Substitutions in a nanobody modelled against the UPF0178 protein IME96_06635

The nanobody covers a surface of the UPF0178 protein IME96_06635, from a Pseudomonadota bacterium, that comprises strand residues, adjoining loops and the end of a helix. Charged side chains lie beside small nonpolar patches. All structures and outcomes here are computed, with binding judged by a model's score of the interface rather than by experiment.

Target sequence: MESSEIGGDAKSQTEAAPRLFIDADGFPNIDLSLEIAKNNHIDVVLVGNYTQNLSRFEGRQGVEIMEVAEGSDAADFSIISAVKKGDMLLTGDIGLASVVLAAGVKVLDSRGNEYRAETIDYRLHKRHEGKKRRRGGGRTKGPRKLTSDDIEKFENKLNRLIDMASPSTSSG

Starting nanobody sequence: EVQLVESGGGLVQAGGSLGLSCSASGLTVSSRPMGWYRQAPGKQREFVARINTWGRTYYADTVKGRFTISRDNAKNTVYLQMNSLKPEDTAVYYCSSDSSVVGEYWGQGTLVTVSS

Structure prediction before any mutation:
């Protein structure tokens, strides 16, 4: 049997079992996300580098740690290469989100906002304007601190996302 | 060295049942998602069933209610029980192991033929 047919296969696009990928770089809700995944019996791939203290999660049932080199490009590449249609991704990186949405991956940020293919270009434009404003001497605020309402929204949205990824009543 | 070895394939009449086994070595079936795929002549390989590390199962719509994936951790073996078989189920069935870190492993397959 040959293994070179991984990903991009039409059958894998429609029926892959869901996993939850977590882009650990700067993502504040990791422990909550792992608890939600555990309660819903969903396998997790936790992606990050050594500076993000991922070793504290080694040995946990259903958690696979994908250690990558420092730098956002390393994590992005690894996630893009590993995801399959039907997977879910947690990230604040809209650039990464835009790529994996095309692969049929559902994407949620730390505040419970779902990235959508129909609006992703607009959000990319707003991010670009923020960078341009900072370079031109203008100021934008860094990310505001998460509130209890943000965390509740995130928790509710993640649970719903997982439920939608497994809509079947099939028994195990 | 990882090996997945399927067995249990054969010829069966439509409406019949057949159980497939996948014996694993070099990995532990309970520590990663395990699954079954199939490939009919001239067609692309298609997903059949998957069991995750929690024991949660997933099925292709074409086999729901007829096929059951399970595993026996003590024997390090994954099973596919196929009931109410149809000629359309004729294919080579492959056992798979899916790890995002080390990639996918595949067995050599076992042929299932369902005669009408």
């Amino acid at each position: 049997m040959e293994s070179s047919e991984i990903g991009g296969d039409a059958k894998s696009q429609t029926e892959a079992a869901p996993r939850l990928f977590i882009d650990a770089d700067g993502f504040p809700n990791i422990d909550l996300s792992l608890e939600i995944a555990k309660n819903n019996h969903i396998d997790v791939v936790l992606v990050g580098n050594y500076t993000q203290n991922l070793s504290r999660f080694e040995g946990r049932q259903g958690v696979e740690i994908m250690e990558v080199a420092e730098g956002s490009d390393a994590a992005d590449f690894s996630i893009i290469s590993a995801v399959k249609k039907g997977d879910m991704l947690l990230t604040g990186d809209i650039g990464l989100a835009s790529v994996v949405l095309a692969a049929g991956v559902k994407v949620l940020d730390s505040r419970g906002n779902e990235y959508r293919a129909e609006t992703i270009d607009y959000r990319l434009h707003k991010r670009h304007e923020g960078k341009k404003r900072r370079r031109g001497g203008g100021r934008t605020k860094g990310p505001r601190k998460l509130t209890s309402d943000d965390i509740e929204k995130f928790e509710n949205k993640l649970n719903r996302l997982i439920d939608m990824a497994s809509p079947s009543t099939s028994s195990g | 060295e990882v090996q997945l070895v399927e067995s249990g394939g054969g010829l069966v009449q439509a409406g019949g049942s057949l159980g497939l086994s996948c014996s694993a070595s070099g990995l532990t079936v309970s520590s990663r998602p395990m699954g079954w795929y199939r490939q009919a002549p001239g067609k692309q390989r298609e997903f059949v069933a998957r069991i995750n590390t929690w024991g949660r199962t997933y099925y292709a719509d074409t086999v729901k209610g007829r096929f059951t994936i399970s595993r026996d951790n003590a024997k390090n073996t994954v099973y596919l029980q196929m009931n109410s078989l149809k000629p359309e189920d004729t294919a080579v069935y492959y056992c798979s192991s899916d790890s995002s870190v080390v990639g996918e492993y595949w067995g050599q397959g076992t042929l299932v033929t369902v005669s009408s």

Numbering is sequential along each chain and follows no antibody scheme. Initially, the nanobody's CDR2 lies against target A17, P18 and N40 to D43, while CDR3 meets target R19, V45, E64, M66 and K84. All substitutions are in the nanobody. Each mutant is built from and compared with the reference, the best design up to that point.

Y58I, in CDR2, lowers predicted affinity. The tyrosine rests against target A17 and P18, whereas isoleucine touches A16 and A17 and leaves the proline. The pose shifts, and nanobody D98 loses its salt bridge to target R19. A flat ring probably covers the proline better than a branched chain does.

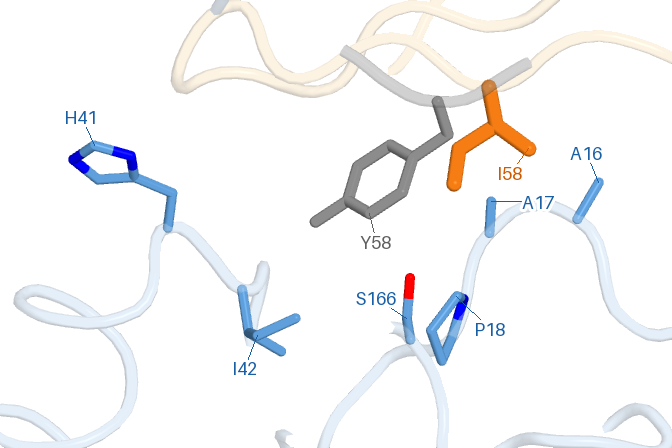
Y58I near target A16, A17 and P18, with the old side chain gray, the new one orange and target residues blue. Dashes in these pictures mark polar contacts in a single prediction; some don't hold up in repeat predictions, and the text doesn't count them.

S100A, in CDR3, is predicted to be beneficial. Serine hydrogen-bonds to target R19 and touches V45. Alanine gives up that bond but contacts both F21 and V45, keeping the backbone hydrogen bond to E64. The pose also adjusts, moving nanobody R50 away from the like-charged target R19. A methyl group appears to suit this nonpolar patch better than a hydroxyl, and the mutant becomes the reference.

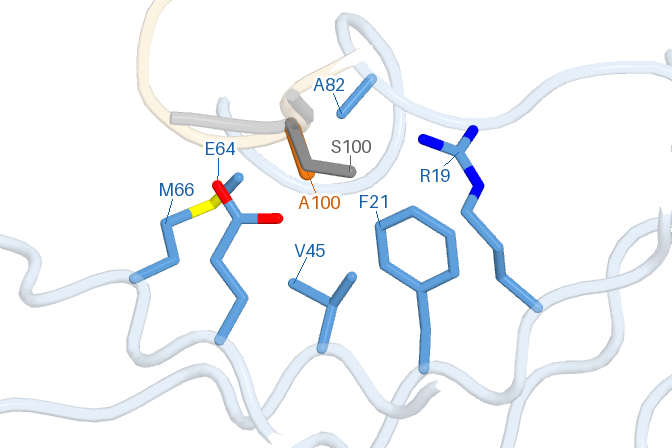
S100A with target R19, F21, V45 and E64.

With N52D in CDR2, predicted affinity is much lower. Asparagine hydrogen-bonds to the backbone of target H41 and lies against D43, but aspartate holds no stable contact and the nanobody shifts. The carboxylate lacks the amide's hydrogen-bond donor and is plausibly repelled by D43.

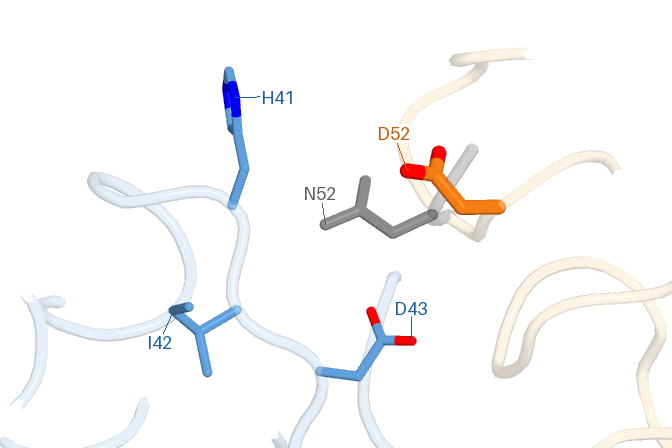
N52D with target H41, I42 and D43.

The combination Y58T, S99R and A100S is inferior by the score. R99 forms a salt bridge with target E64 in place of serine's hydrogen bond. However, T58 loses target P18, S100 loses F21, and in the shifted pose nanobody D98 no longer pairs with target K84. The new polar contacts seem not to offset these losses, though the individual effects cannot be separated.

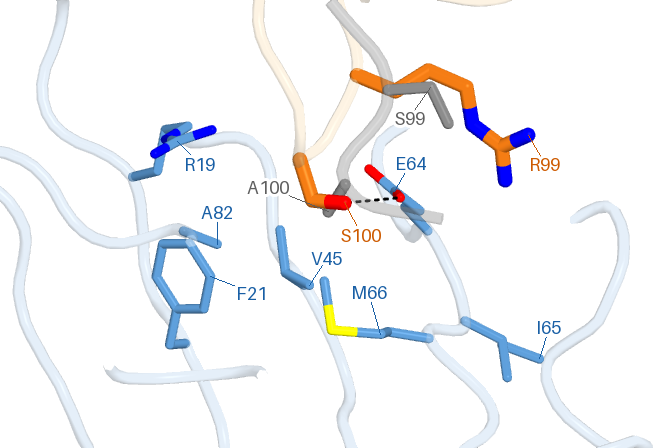
A100S and S99R with target R19, F21, V45 and E64.

A100G is predicted to be deleterious. Glycine retains the backbone hydrogen bond to target E64 but has no side chain to meet F21 and V45. This suggests that alanine's methyl group contributes in its own right, beyond replacing a hydroxyl.

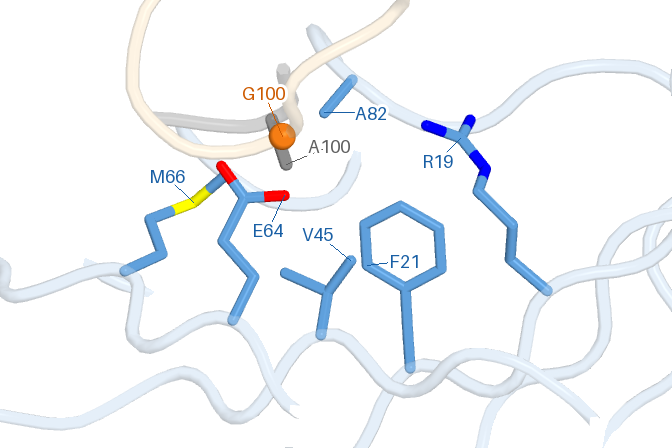
A100G with target F21, V45 and E64.

D98E, in CDR3, is predicted to be neutral. Aspartate forms salt bridges with target R19 and K84, while the longer glutamate pairs only with K84 in an adjusted pose. The R19 pairing therefore seems dispensable, and the reference keeps D98.

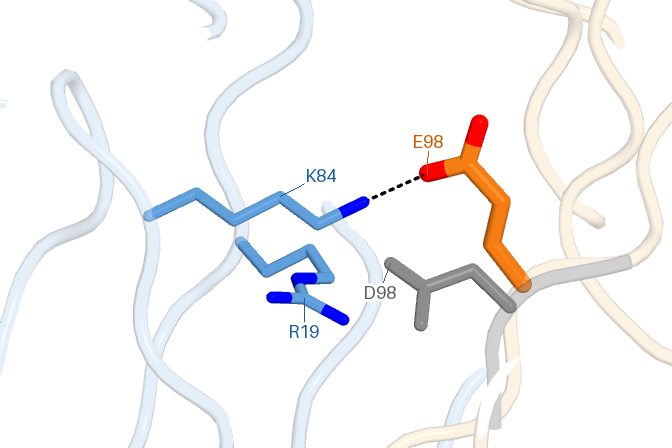
D98E with target R19 and K84.

Together, R56A, Y58L and D98Y sharply reduce predicted affinity. R56 hydrogen-bonds to the backbone of target N40 and lies along H41, which alanine only grazes. L58 trades target P18 for A16 and P167, and Y98 rests against R19 without either salt bridge. The pose shifts and nanobody A100 leaves target F21, so the penalty may have several sources.

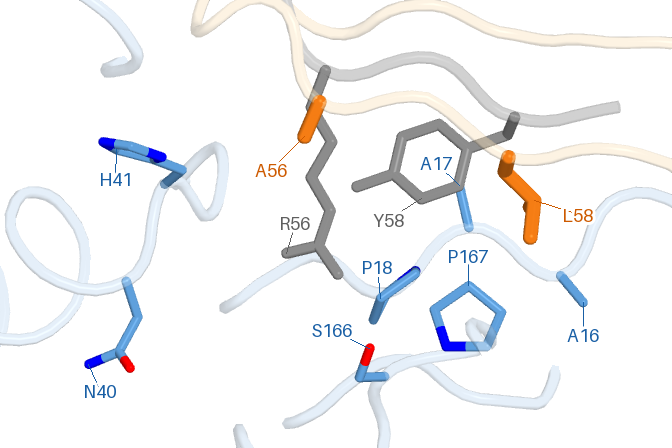
Y58L and R56A with target A16, A17, P18, N40, H41 and P167.

The mutant carrying N52K, Y59Q and S99E is far inferior by the score. The model cannot place it reliably, so its contacts are unknown. In the reference, N52 bonds to the target H41 backbone, S99 bonds to E64, and Y59 only brushes E15. Losing the amide or bringing glutamate next to E64 could each be costly.

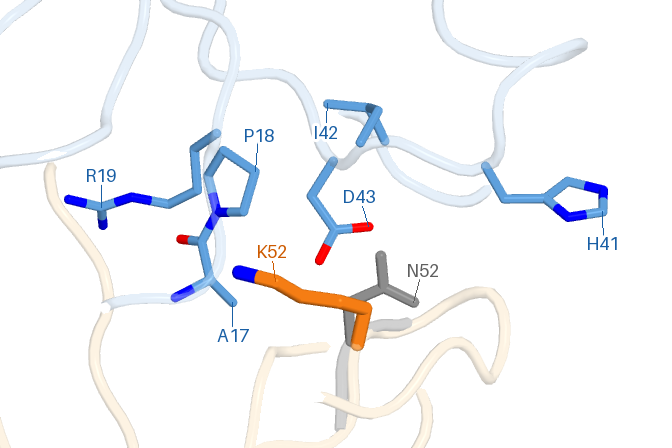
N52K laid onto the reference pose, near target H41, I42 and D43.

Predicted affinity is also much lower with W54Y, A100S and V102F. In CDR2, Y54 touches the same target residues as tryptophan (K38, H41, I42, Q61 and G62), but its hydrogen bond goes to the backbone of Q61 instead of I42. S100 loses target F21 and V45, and the pose shifts. Position 102 makes no lasting target contact with either side chain. The smaller ring and the lost nonpolar contacts are plausible causes, although neither is isolated.

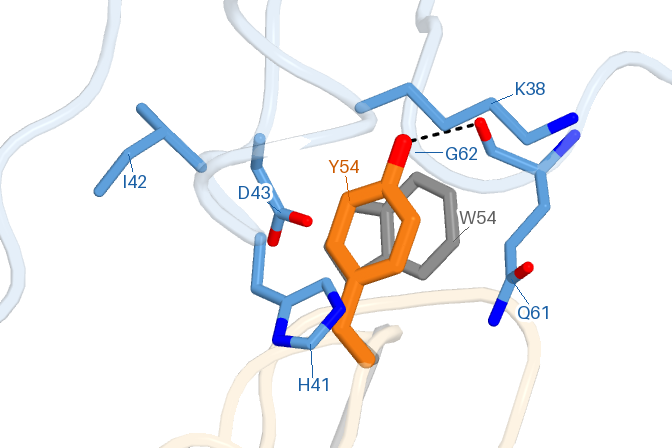
W54Y with target K38, H41, I42, Q61 and G62.

P33L, Y59W and V101T together raise predicted affinity. In CDR1, proline scarcely reaches target D43, whereas leucine contacts A17. W59 lies against target T169 and S170, replacing tyrosine's marginal contact with E15. Threonine, similar in shape to valine, preserves the contacts with target E64 and M66 and adds a side-chain hydrogen bond to E64. Nanobody Y58 also gains target A16. Any of these may contribute, and all three substitutions enter the reference.

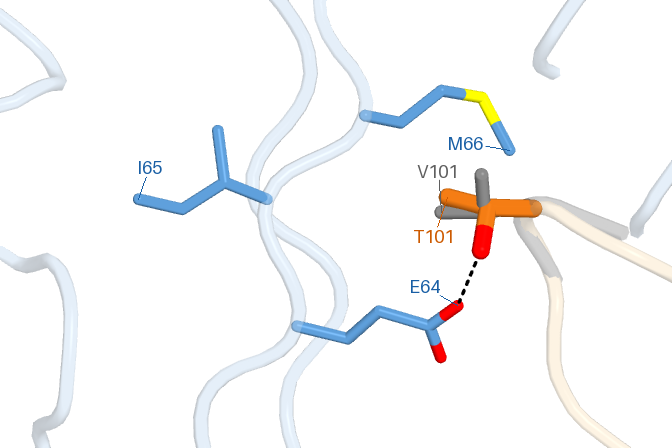
V101T with target E64, I65 and M66.

N52Y is predicted to be strongly deleterious and yields no dependable pose. The bulky ring probably cannot fit where asparagine sits against target D43, nor reproduce its bond to the H41 backbone.

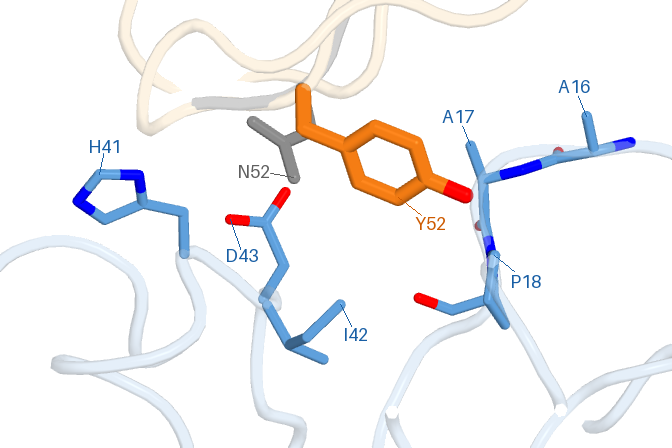
N52Y laid onto the reference pose, near target H41, I42 and D43.

Combining N52L, T57I and Y58F gives much lower predicted affinity, again with an uncertain placement. Leucine is close to asparagine in size but cannot donate a side-chain hydrogen bond to target H41. T57 had only skimmed target S170, and F58 retains an aromatic ring. Position 52 is thus the likeliest cause, given the single substitutions there.

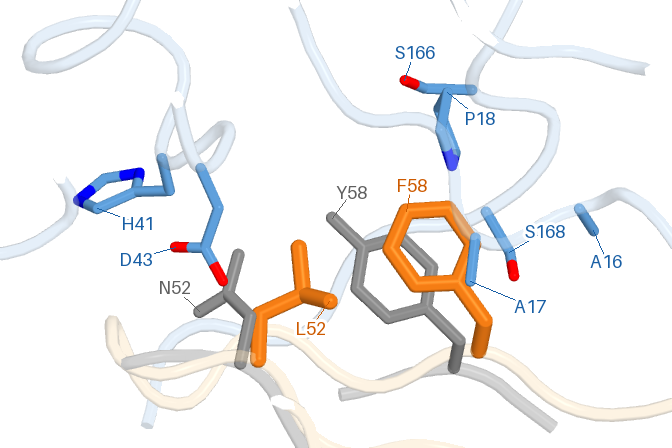
Y58F and N52L with target A16, A17, P18, H41 and D43.

By the score, T53S, Y58H and T101V form an inferior mutant. S53, in CDR2, keeps threonine's hydrogen bonds to target D43 but loses its close packing there. H58 retains target A17 and P18 and bonds to S166, but leaves A16. V101 loses both side-chain and backbone hydrogen bonds to target E64 in the shifted pose. The result is consistent with a useful hydroxyl at 101 but does not establish it.

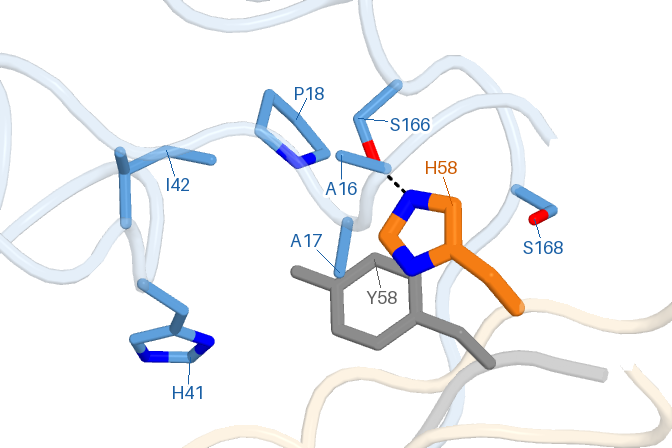
Y58H with target A16, A17, P18 and S166.

N52A, Y58F and E104V are jointly predicted to be highly deleterious, and the model finds no convincing arrangement of the complex. Alanine removes the amide that bonds to target H41, and valine removes the CDR3 charge that pairs with target K84. Because Y58F again accompanies a change at 52, its own effect remains unknown.

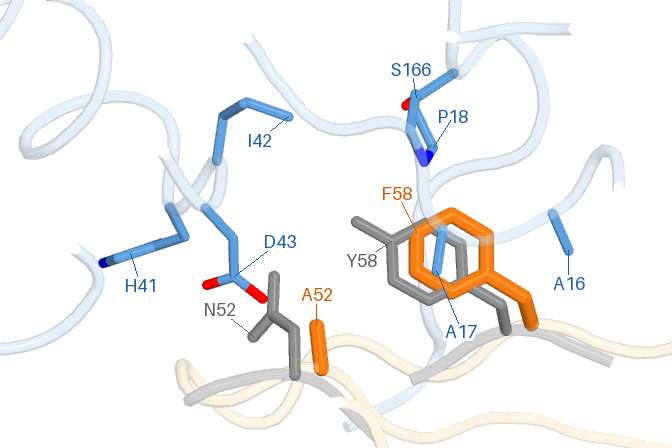
Y58F and N52A with target A16, A17, P18, H41 and D43.

For R50E in CDR2, predicted affinity falls steeply and the pose is unresolved. Arginine sits near the like-charged target K84, which might make a charge reversal seem attractive. However, it also hydrogen-bonds to the backbone of target A16 and lies against A17. Glutamate cannot donate that bond, and these contacts may matter more than the repulsion.

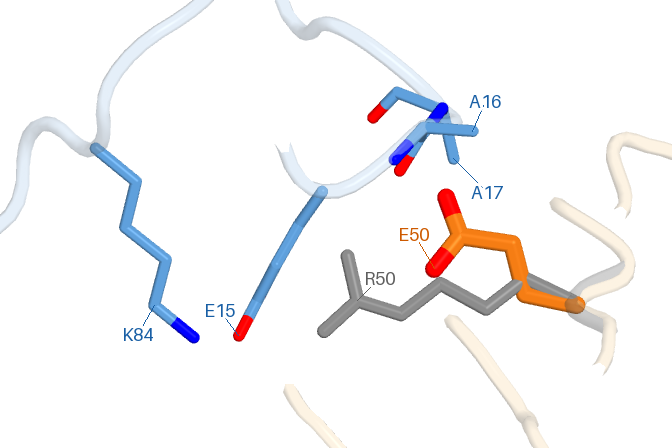
R50E laid onto the reference pose, near target E15, A16, A17 and K84.

Y58N is inferior by the score. Tyrosine covers target A16, A17 and P18, while asparagine makes only glancing contact with A17, P18, S166 and T169. As with isoleucine, the result suggests that this patch favors a broad ring.

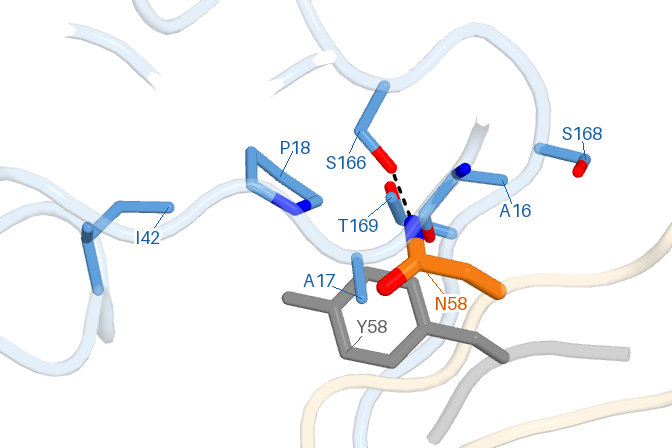
Y58N with target A16, A17, P18, S166 and T169.

The best design overall carries P33L, Y59W, S100A and V101T. Its predicted affinity is much higher than that of the starting nanobody, and its interface is modelled with confidence.

Final nanobody sequence: EVQLVESGGGLVQAGGSLGLSCSASGLTVSSRLMGWYRQAPGKQREFVARINTWGRTYWADTVKGRFTISRDNAKNTVYLQMNSLKPEDTAVYYCSSDSATVGEYWGQGTLVTVSS

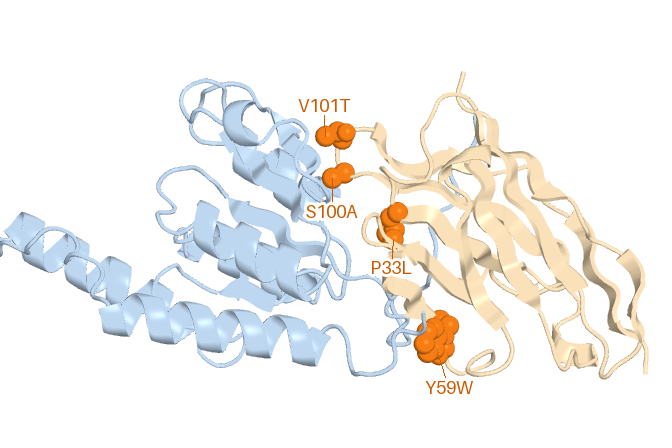
The final complex, with the target pale blue, the nanobody pale orange and side chains that differ from the start as orange spheres.

For this target, the predictions favor a CDR2 that bonds to exposed backbone and covers the neighboring loops. Its best-supported residues are N52, a compact neutral donor to target H41; R50, which reaches the A16 backbone; and Y58, a ring over A16 to P18. T53 at target D43, W54 between K38 and G62, and R56 at N40 also seem worth keeping, although they were changed only in combinations.

In CDR3, the predictions favor alanine at 100 against target F21 and V45, and are compatible with either acid at 98 near K84. Hydroxyls at 99 and 101 bond to target E64, and nanobody E104 also pairs with K84. L33 and W59 extend the contact surface, but their predicted benefit is shown only jointly with T101. The changes to avoid are replacing N52, reversing the charge at 50, putting a smaller nonaromatic side chain at 58, and using serine or glycine at 100.